Changes to an antibody Fv on a Porphyromonas FHA domain

The target is an FHA domain-containing protein from Porphyromonas; FHA domains are best known for recognizing phosphothreonine peptides. The binder is an antibody Fv, a heavy-chain variable domain (HC) paired with a light-chain variable domain (LC). Structures and outcomes alike are computed here, judged from modelled complexes and not measured, so whether any of these designs really binds is unknown. Residues are numbered sequentially along each chain as shown.

Target: MAKYIVCPYCKKRVELGLIRAAMDKKGHVEMPCPGCKRRLAFSLPSAQGKALEKTKTEKGAELSSQEVLAELRVVENIFGYAAVYPLFEGLNRVGRYNDKHTDLEVAIRSSDPSMDRNHTLITVTLTPEGTEAIIMDDDSMTGTFVNTRELDPGERYTLVSGDVITLGATSIIYYQK
Starting design: VH: EVQLVESGGGLVKPGGSLKLSCTASGFTLSPYPMSWVRQTPEKRLEWVAFISRYGKKIYYPDTVKGRFTISRDNAENTLYLQMSSLKSEDTAIYYCARDKPGILDYWGLGTTLTVSS VL: DIQMTQSPSSLSASLGGRVTITCKASQDIVGRLAWYQHKPGKGPRLLIHYGNTLHPGIPSRFSGSGSGRDYSFSISNLEPEDVATYYCLQALGPLSFGAGTKLELK

Backbone model:
């Protein structure tokens, strides 16, 4: 079974073999899209990195490699351009990109100083009823907001497609396919 | 009534150490990030320390980094500032403040530190 | 490092009058600005947050406005209790304050 990531610009599938070949030791990938030639730059999450190293295995590995089932759509602001980040099964640590900080599954390219490098956590679980995504604040300086409400300390909130997440001064739309 | 009360200020010689306390009453400290802010003799307000709700993230400006340590004891509803290697420019009124994202919405009454020979 | 430039450093105005204080940030702070009143022997009191939002319990004669780098704070219908020093605070980055404005009544 082929494993792939979808290009956010042209929607062509980028095979994981090409991504692995372009990946550095820290899990960062920078490569031209084979379809549109636009520069793709992203970090692979630790769980997805392990899946890329393993051949097809039991249910969990197959589910994580089939299709991106959810994504974060960053709204353009003065700190950064609009961008789309895939969410993977398991833990997604979300925060502001820094080239010396490599532990994020979702490293948002932004200069927003109110977004922490480790800001929020999104855990994605595949269930018989579909995809469940739970967001929780990662002890951030500025809090995690969903639809303008700040999550309480320790609160685990189940995301619904179309929910607006605010990290610092940056708005992000959760989208579930 | 909601209050933050600082204590532990006093007169200290240069190079000395002092620990400030800030006790919350009328509310629980644990859900909130906390900061220490000082007012200098020139009436300037300067942020000097931040601690997140669970204490995983702690930040200082360069002027005090390595000399000041913020900590919290949520079970005792108390915030601390341990200060060492004190300098004359640390002379100030020290306030603790409750941080809600984007504002400091409650401040204590202040406790005075004087660093003088 | 975001610097806040607060003007003026002092004001004198009559009872019932109106005053305006300004803060300019060294960069766009996207409305992450608060205004505080400080009286001797007390902690600073939050008046306005997010640039223009009146904090609960604060009289409506206090107001704030602005965006980007430029923010204003006004007091109308001045009362004797308004004698204080006023500060702006930016909270987009590491916290920093304006130098303060001392308000006196004539």
């Amino acid at each position: 079974m082929a494993k792939y990531i979808v290009c956010p610009y042209c929607k062509k599938r980028v095979e994981l073999g090409l991504i692995r070949a372009a990946m550095d030791k820290k899990g960062h990938v920078e490569m031209p899209c084979p379809g549109c030639k636009r520069r793709l730059a992203f970090s692979l999450p630790s769980a997805q990195g392990k899946a890329l190293e393993k051949t097809k295995t039991e249910k969990g590995a197959e589910l994580s490699s089939q299709e991106v089932l959810a994504e974060l759509r960053v709204v353009e602001n003065i700190f950064g351009y609009a961008a789309v980040y895939p969410l993977f099964e398991g833990l997604n640590r979300v925060g502001r990109y820094n080239d010396k900080h490599t532990d994020l599954e979702v490293a948002i390219r932004s200069s927003d100083p109110s977004m922490d490098r480790n800001h929020t956590l999104i855990t994605v679980t595949l269930t018989p009823e579909g995809t469940e995504a739970i967001i929780m604040d990662d002890d951030s300086m500025t809090g995690t907001f969903v639809n303008t409400r700040e999550l309480d300390p320790g609160e685990r909130y189940t995301l619904v497609s179309g929910d607006v997440i605010t990290l610092g001064a940056t708005s992000i739309i959760y989208y579930q396919k | 009534e909601v209050q933050l009360v600082e204590s532990g200020g006093g007169l200290v010689k240069p190079g000395g150490s002092l620990k400030l306390s800030c006790t919350a009453s009328g509310f629980t400290l644990s859900p909130y990030p906390m900061s220490w802010v000082r007012q200098t003799p020139e009436k300037r307000l300067e942020w000097v320390a931040f601690i997140s709700r669970y204490g995983k993230k702690i930040y200082y400006p360069d002027t005090v980094k390595g000399r000041f340590t913020i900590s919290r004891d949520n079970a005792e509803n108390t915030l601390y500032l341990q200060m060492s290697s004190l300098k004359s420019e640390d002379t100030a009124i020290y306030y603790c403040a409750r941080d809600k994202p984007g504002i400091l919405d409650y401040w204590g009454l202040g406790t005075t530190l004087t660093v003088s020979s | 490092d975001i610097q806040m430039t607060q003007s003026p450093s002092s004001l004198s105005a009559s009872l019932g009058g109106r005053v305006t204080i300004t803060c300019k940030a060294s960069q766009d702070i996207v409305g992450r600005l608060a205004w505080y009143q400080h009286k001797p022997g007390k902690g600073p009191r939050l008046l306005i947050h997010y640039g223009n939002t009146l904090h609960p319990g604060i009289p409506s004669r206090f107001s704030g406005s602005g965006s980007g780098r430029d923010y204003s704070f006004s007091i109308s219908n001045l009362e004797p209790e308004d004698v204080a020093t006023y500060y702006c605070l930016q909270a987009l980055g590491p916290l920093s304050f304006g130098a303060g404005t001392k308000l006196e009544l004539k």

In the starting model, HC covers an acidic stretch of the target. In CDR-H2, R53 forms salt bridges with the target's D137 and E150, K56 pairs with D138 and K57 with D116, while S52 and Y54 hydrogen-bond to D139. F50 and Y59 rest on the target's M141, and P101 of CDR-H3 touches T142 and E150. LC covers a greasier patch: D28 and V30 lie against I78, V30 and L92 against F79, and R32 reaches the backbone of G168. This design is the first reference.

Round 1 makes two changes, HC S52→E and LC L92→F. With both applied, binding to the target is presumably much reduced, and the reference stays. S52 in CDR-H2 hydrogen-bonds to the target's D139; L92 in CDR-L3 packs on F79 and P113 and shares a backbone hydrogen bond with S114. The model places the variant too uncertainly to read new contacts. A likely factor is that glutamate brings negative charge to an acidic surface, but the two changes are not separated.

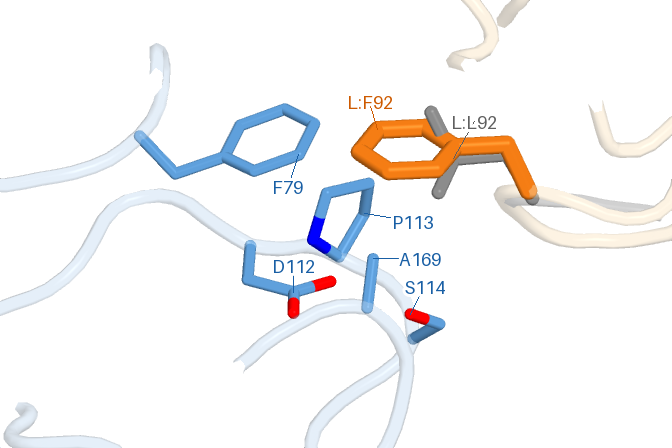
LC L92→F laid onto the earlier pose, near the target's F79, P113 and S114; old side chain gray, new one orange, target residues blue. Only one of the repeated predictions is pictured each time, with dashes for its possible hydrogen bonds; the text counts only contacts that most of the models share.

Round 2 combines HC P31→Q, HC Y54→R, LC D28→I and LC L92→T. Against the target, this form is predicted to perform far worse than the reference, which is kept. Y54 lies on the target's D139 and its side chain hydrogen-bonds to the backbone of G154; D28 touches I78, and P31 has only slight contact with P153. No trustworthy placement emerges for the new residues. Threonine is smaller and more polar than leucine, which may weaken the greasy contact at F79 and P113, though any of the four could be responsible.

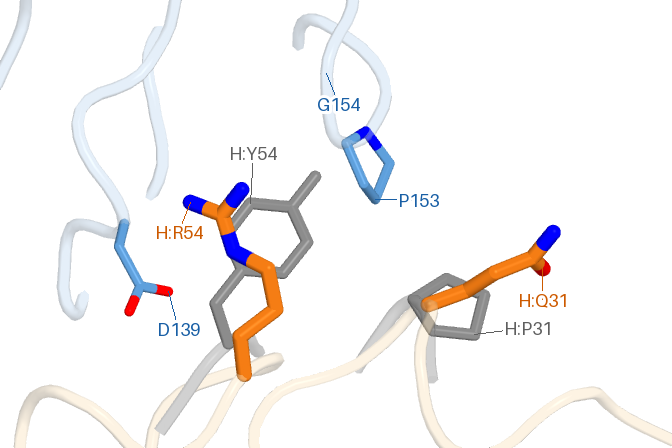
HC Y54→R and P31→Q laid onto the earlier pose, near the target's D139, P153 and G154.

Round 3 is a single change, HC G55→A. After it, the predicted affinity for the target is about the same, and the reference is unchanged. Residue 55, in CDR-H2, makes only light contact with the target's D139 either way. The neighboring Y54 loses its hydrogen bond to the backbone of G154, apparently at little cost. One extra methyl group is a small addition, which fits the level result.

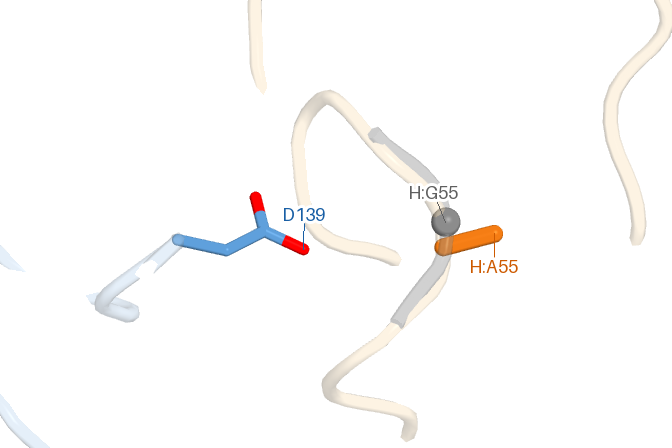
HC G55→A beside the target's D139.

Round 4 brings HC R53→E, HC Y54→L, HC P101→M and LC L92→D. The four-change variant shows strongly reduced predicted binding to the target and is not carried forward. R53 had paired with the target's D137 and E150, and its side chain also bonded to the backbone of S140. The variant has no dependable modelled pose. Placing glutamate opposite two acids probably swaps attraction for repulsion, and aspartate is a poor match for the greasy surface under L92; their separate shares are unknown.

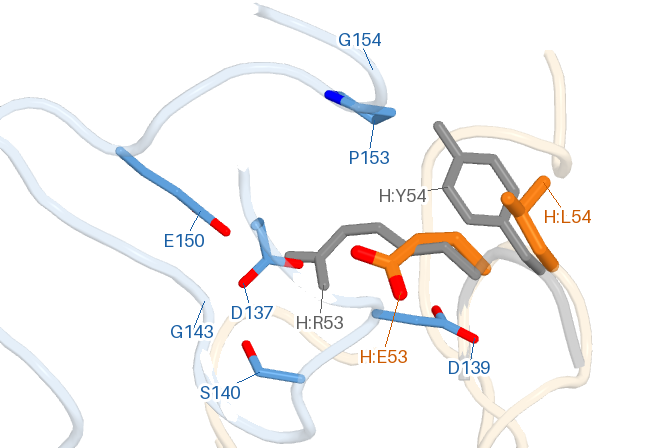
HC R53→E and Y54→L laid onto the earlier pose, near the target's D137, D139 and E150.

Round 5 pairs HC K57→R with HC G102→M. With these applied, binding to the target is presumably enhanced, and the variant becomes the new reference. K57 had a salt bridge with the target's D116; R57 pairs with D138 instead, keeps side-chain bonds to the backbones of N118 and D138, and packs on N118. In CDR-H3, G102 had no steady contact, whereas M102 packs on T142. Arginine keeps the positive charge and methionine adds nonpolar surface, so both may help, but the round doesn't divide the credit.

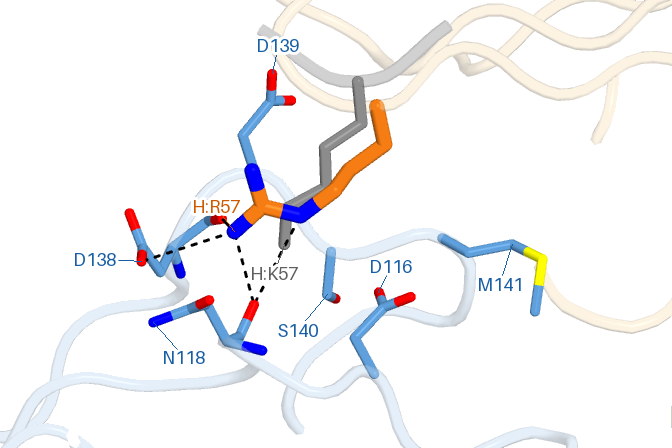
HC K57→R near the target's D116, N118 and D138.

Round 6 tests HC Y54→I, HC K56→F and LC V30→S. Against the target, this form is predicted to perform far worse than the reference, which remains in place. K56 forms a salt bridge with the target's D138, Y54 packs on D139 and P153, and V30 sits on I78 and F79. The new contacts can't be read with confidence. Phenylalanine can't replace lysine's charge, and serine offers less greasy surface than valine, so either may contribute.

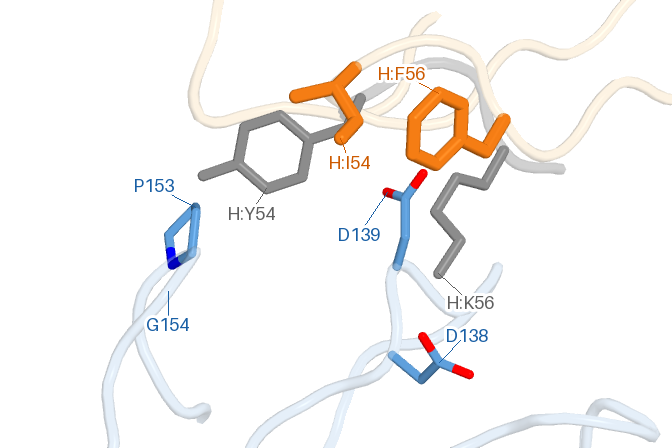
HC Y54→I and K56→F laid onto the earlier pose, near the target's D138, D139 and P153.

Round 7 changes HC P31→I, HC S52→N and HC R57→F. After these changes, the predicted affinity for the target is much lower, and the reference stands. R57 had paired with the target's D138, S52 had bonded to D139, and P31 had packed on P153. The modelled position of the variant is unreliable. Losing the positive charge at 57 is a plausible contributor, though the other two changes can't be cleared.

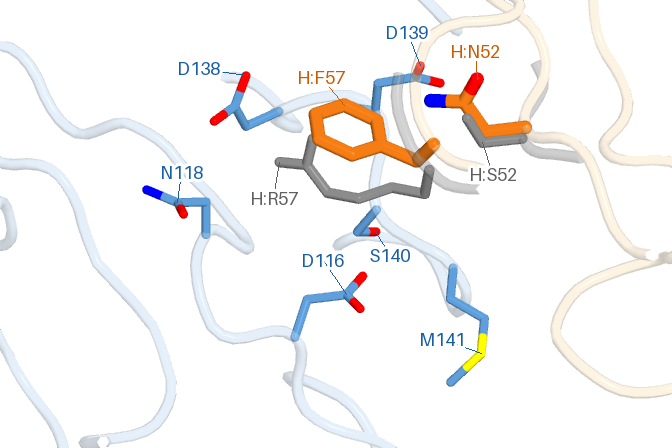
HC R57→F and S52→N laid onto the earlier pose, near the target's D116, D138 and D139.

Round 8 makes one change, HC K56→N. The variant shows strongly reduced predicted binding to the target, so the reference is retained. Here the pose is readable and the change stands alone. N56 still packs on the target's D139 and hydrogen-bonds to it, but the salt bridge with D138 is gone, as is the backbone hydrogen bond from the neighboring G55 to D139. Asparagine is polar but uncharged, which suggests that lysine's charge matters at this spot.

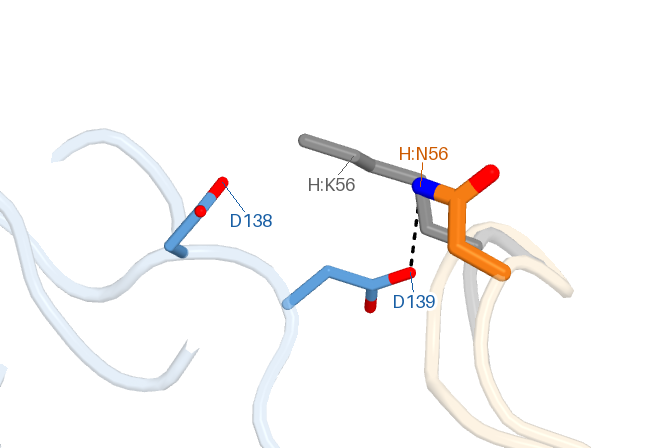
HC K56→N near the target's D138 and D139.

Round 9 is also a single change, HC P33→R. With it applied, binding to the target is presumably enhanced, and the variant becomes the reference. P33, in CDR-H1, had made only slight contact with the target's M141. R33 packs on M141, forms a salt bridge with E150, and its side chain hydrogen-bonds to the backbones of S140 and M141. R53 gives up its own bond to S140, and P101 its contact with E150. A long, positively charged side chain plausibly suits this acidic neighborhood well enough to outweigh those losses.

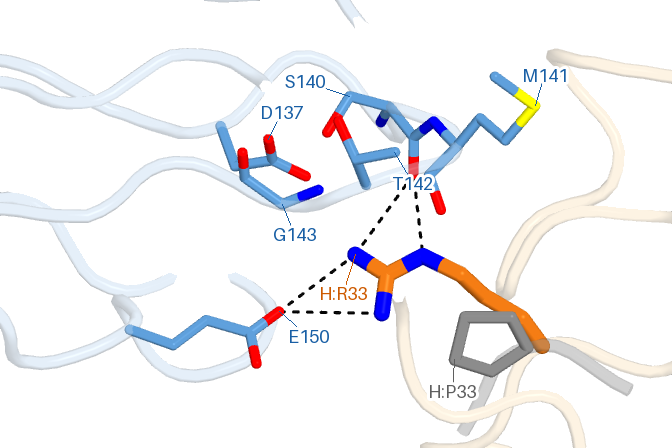
HC P33→R near the target's S140, M141 and E150.

Round 10 combines HC R33→S, HC F50→Y and LC V30→I. Against the target, this form is predicted to perform far worse than the reference, which is kept. R33 is the arginine just described, F50 packs on the target's M141, and V30 covers I78 and F79. The new arrangement is not modelled confidently. Serine is too short and uncharged to replace the arginine's salt bridge, a likely part of the loss, but the other two changes are not isolated.

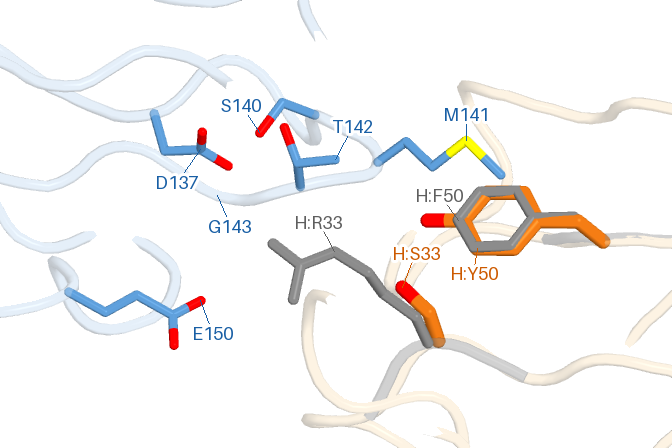
HC R33→S and F50→Y near the target's S140, M141 and E150.

Round 11 changes only LC D28→N. After it, the predicted affinity for the target is about the same, and the reference does not move. Residue 28, in CDR-L1, packs on the target's I78 both before and after. The two side chains are close in size, and the aspartate's charge had no partner on the target, which may be why removing it matters little.

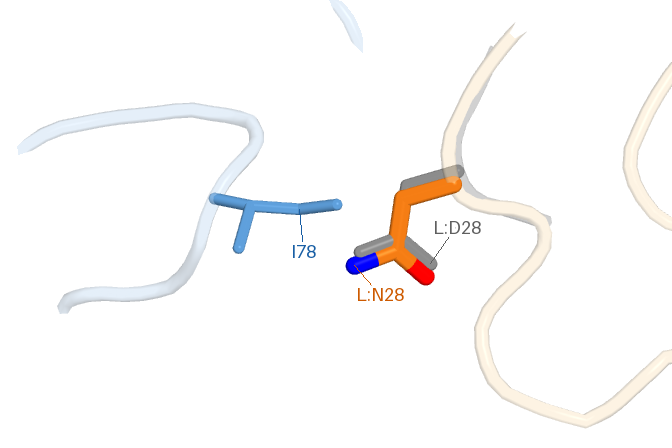
LC D28→N beside the target's I78.

Round 12 returns to HC G55→A, now on the newer reference. The variant shows essentially unchanged predicted binding to the target and is not adopted. Residue 55 keeps its backbone hydrogen bond to the target's D139. That bond doesn't depend on the side chain, which fits the level outcome.

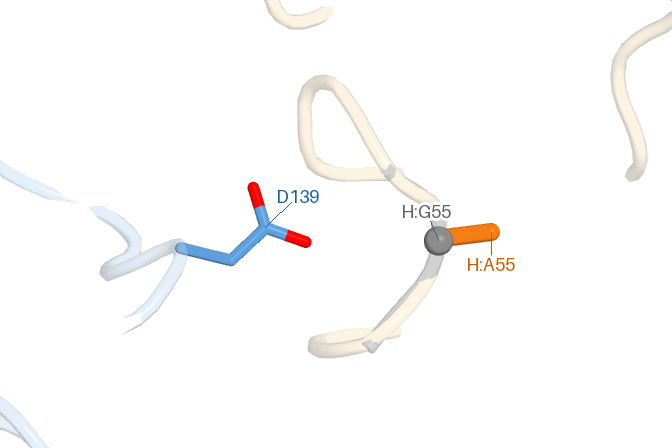
HC G55→A beside the target's D139, on the newer reference.

Round 13 applies HC K56→Y, HC R57→H, LC V30→F and LC R32→F. With all four in place, binding to the target is presumably much reduced, and the reference stays. K56 and R57 both form salt bridges with the target's D138, while R32 hydrogen-bonds to the backbone of G168 and packs on A169. The variant's pose can't be trusted. Tyrosine is uncharged and histidine is at best weakly charged near neutral pH, so the positive patch probably fades, with the light-chain changes as possible further causes.

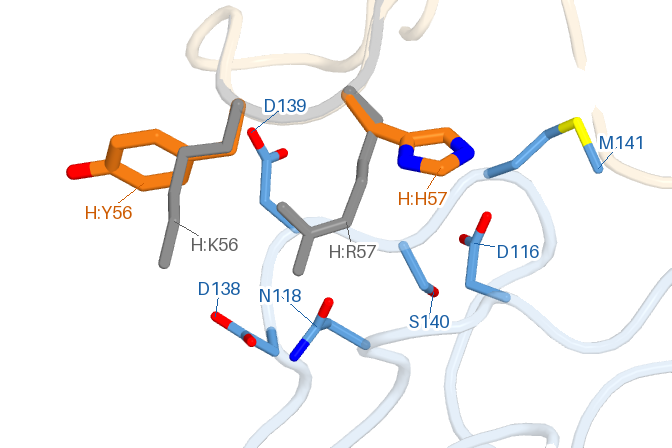
HC R57→H and K56→Y laid onto the earlier pose, near the target's D116, D138 and D139.

Round 14 joins HC P31→K, HC R53→P and HC G55→S. Against the target, this form is predicted to perform better than the reference and takes its place. R53 gives up its salt bridges with the target's D137 and E150, and P53 keeps only the packing on P153. Meanwhile R33 gains a salt bridge with D137, Y54 bonds to the backbone of P153, and P101 regains E150. K31 makes light contact with D152 and P153, and S55 keeps the backbone bond to D139. It may be that R33 already supplies the charge R53 provided, but the three changes share any credit.

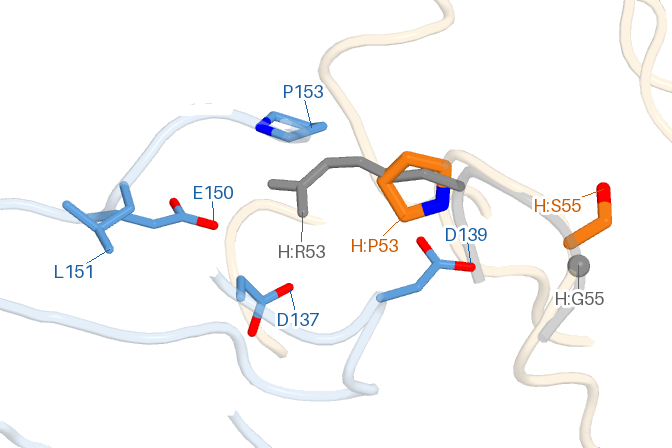
HC R53→P and G55→S near the target's D137, D139, E150 and P153.

Round 15 makes the changes HC S30→R, HC S52→V and LC V30→D. After them, the predicted affinity for the target is much lower, and the reference holds. V52 packs on the target's D139 and M141 but loses serine's hydrogen bond to D139. D30 of LC makes only slight contact with I78 and A169, where valine had packed on I78 and F79. R30 of HC changes little at the interface. A charged aspartate on a greasy patch is a likely problem, though the valine may share the blame.

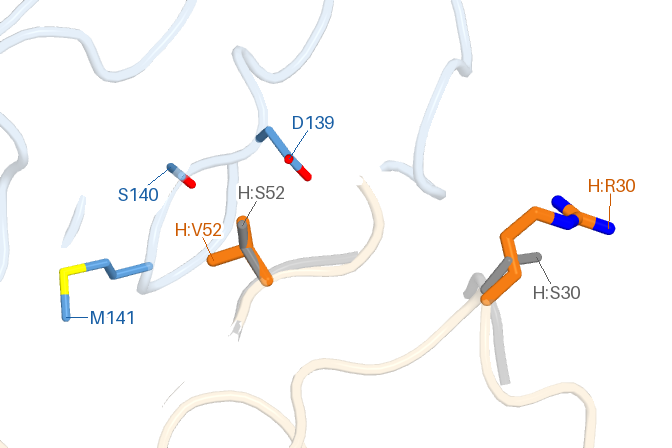
HC S52→V and S30→R near the target's D139, S140 and M141.

Round 16 combines HC L29→F, HC D99→L, LC G93→D and LC P94→L. The variant shows improved predicted binding to the target and becomes the reference. In CDR-L3, G93 and P94 had no steady contacts; now D93 packs on the target's P113 and L94 on M141. K31 of HC also packs on P153, while Y54 loses its bond to the P153 backbone. F29 and L99 don't steadily touch the target, so any effect of theirs would be indirect. The added nonpolar contact from L94 is one plausible contributor among four changes.

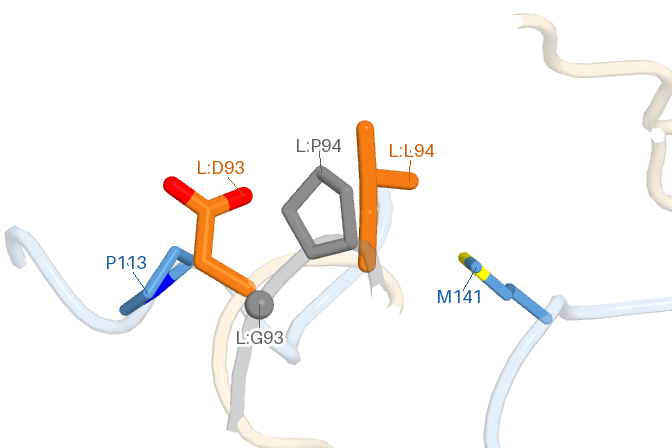
LC G93→D and P94→L near the target's P113 and M141.

Round 17 applies HC K31→R, HC M102→L and HC L104→P. With these applied, binding to the target is presumably maintained, and the reference is not replaced. R31 still packs on the target's P153 but lacks lysine's salt bridge with D152. L102 touches M141 and T142 more lightly than methionine did, P101 loses E150, and residue 104 has no steady contact either way. The contacts look thinner, so they don't explain the level result.

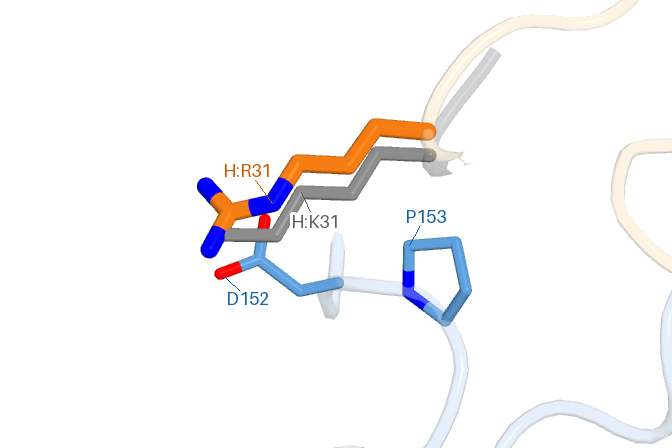
HC K31→R near the target's D152 and P153.

The best design overall is therefore the one from round 16, predicted to bind far better than the starting design.

Final design: VH: EVQLVESGGGLVKPGGSLKLSCTASGFTFSKYRMSWVRQTPEKRLEWVAFISPYSKRIYYPDTVKGRFTISRDNAENTLYLQMSSLKSEDTAIYYCARLKPMILDYWGLGTTLTVSS VL: DIQMTQSPSSLSASLGGRVTITCKASQDIVGRLAWYQHKPGKGPRLLIHYGNTLHPGIPSRFSGSGSGRDYSFSISNLEPEDVATYYCLQALDLLSFGAGTKLELK

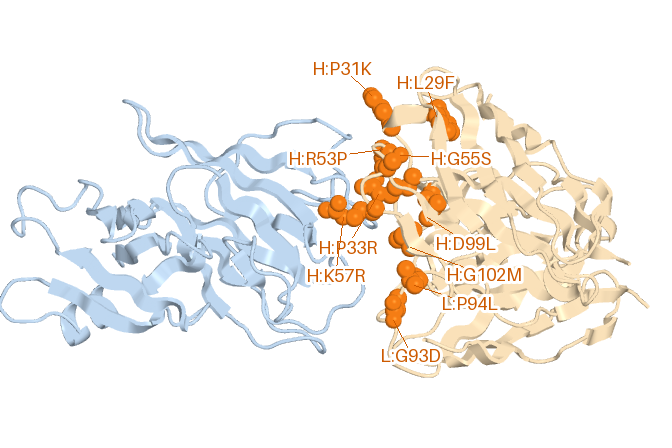
The whole final complex, with the target pale blue, the binder pale orange, and the side chains that differ from the start shown as orange spheres.

What does this target want from a binder? Above all, the predictions favor positive charge against its acidic surface. The clearest evidence is at HC 56, where lysine faces D138 and asparagine alone costs a great deal, and at HC 33, where arginine alone gives a gain by reaching E150 and the S140–M141 backbone. HC 57 also appears to want a long, positive side chain: arginine came in with a gain, while phenylalanine and histidine appeared only in losing combinations.

Not every position needs charge. At HC 53, proline sits in an improved combination once R33 is present. HC 55 accepts alanine, and serine is compatible with a gain. HC 52 and 54 are best left as serine and tyrosine around D139, since every replacement tried there fell in a losing group, though none was tested alone.

On the light chain, the predictions favor modest nonpolar side chains, valine at 30 and leucine at 92, over I78, F79 and P113. Polar, acidic and bulkier replacements there all came in losing groups, again without isolation. LC 28 tolerates asparagine, and leucine at LC 94 may add useful contact with M141. The main things to avoid are acidic side chains facing the target's aspartates and glutamate, loss of the lysine at HC 56, and charge on the light chain's greasy patch.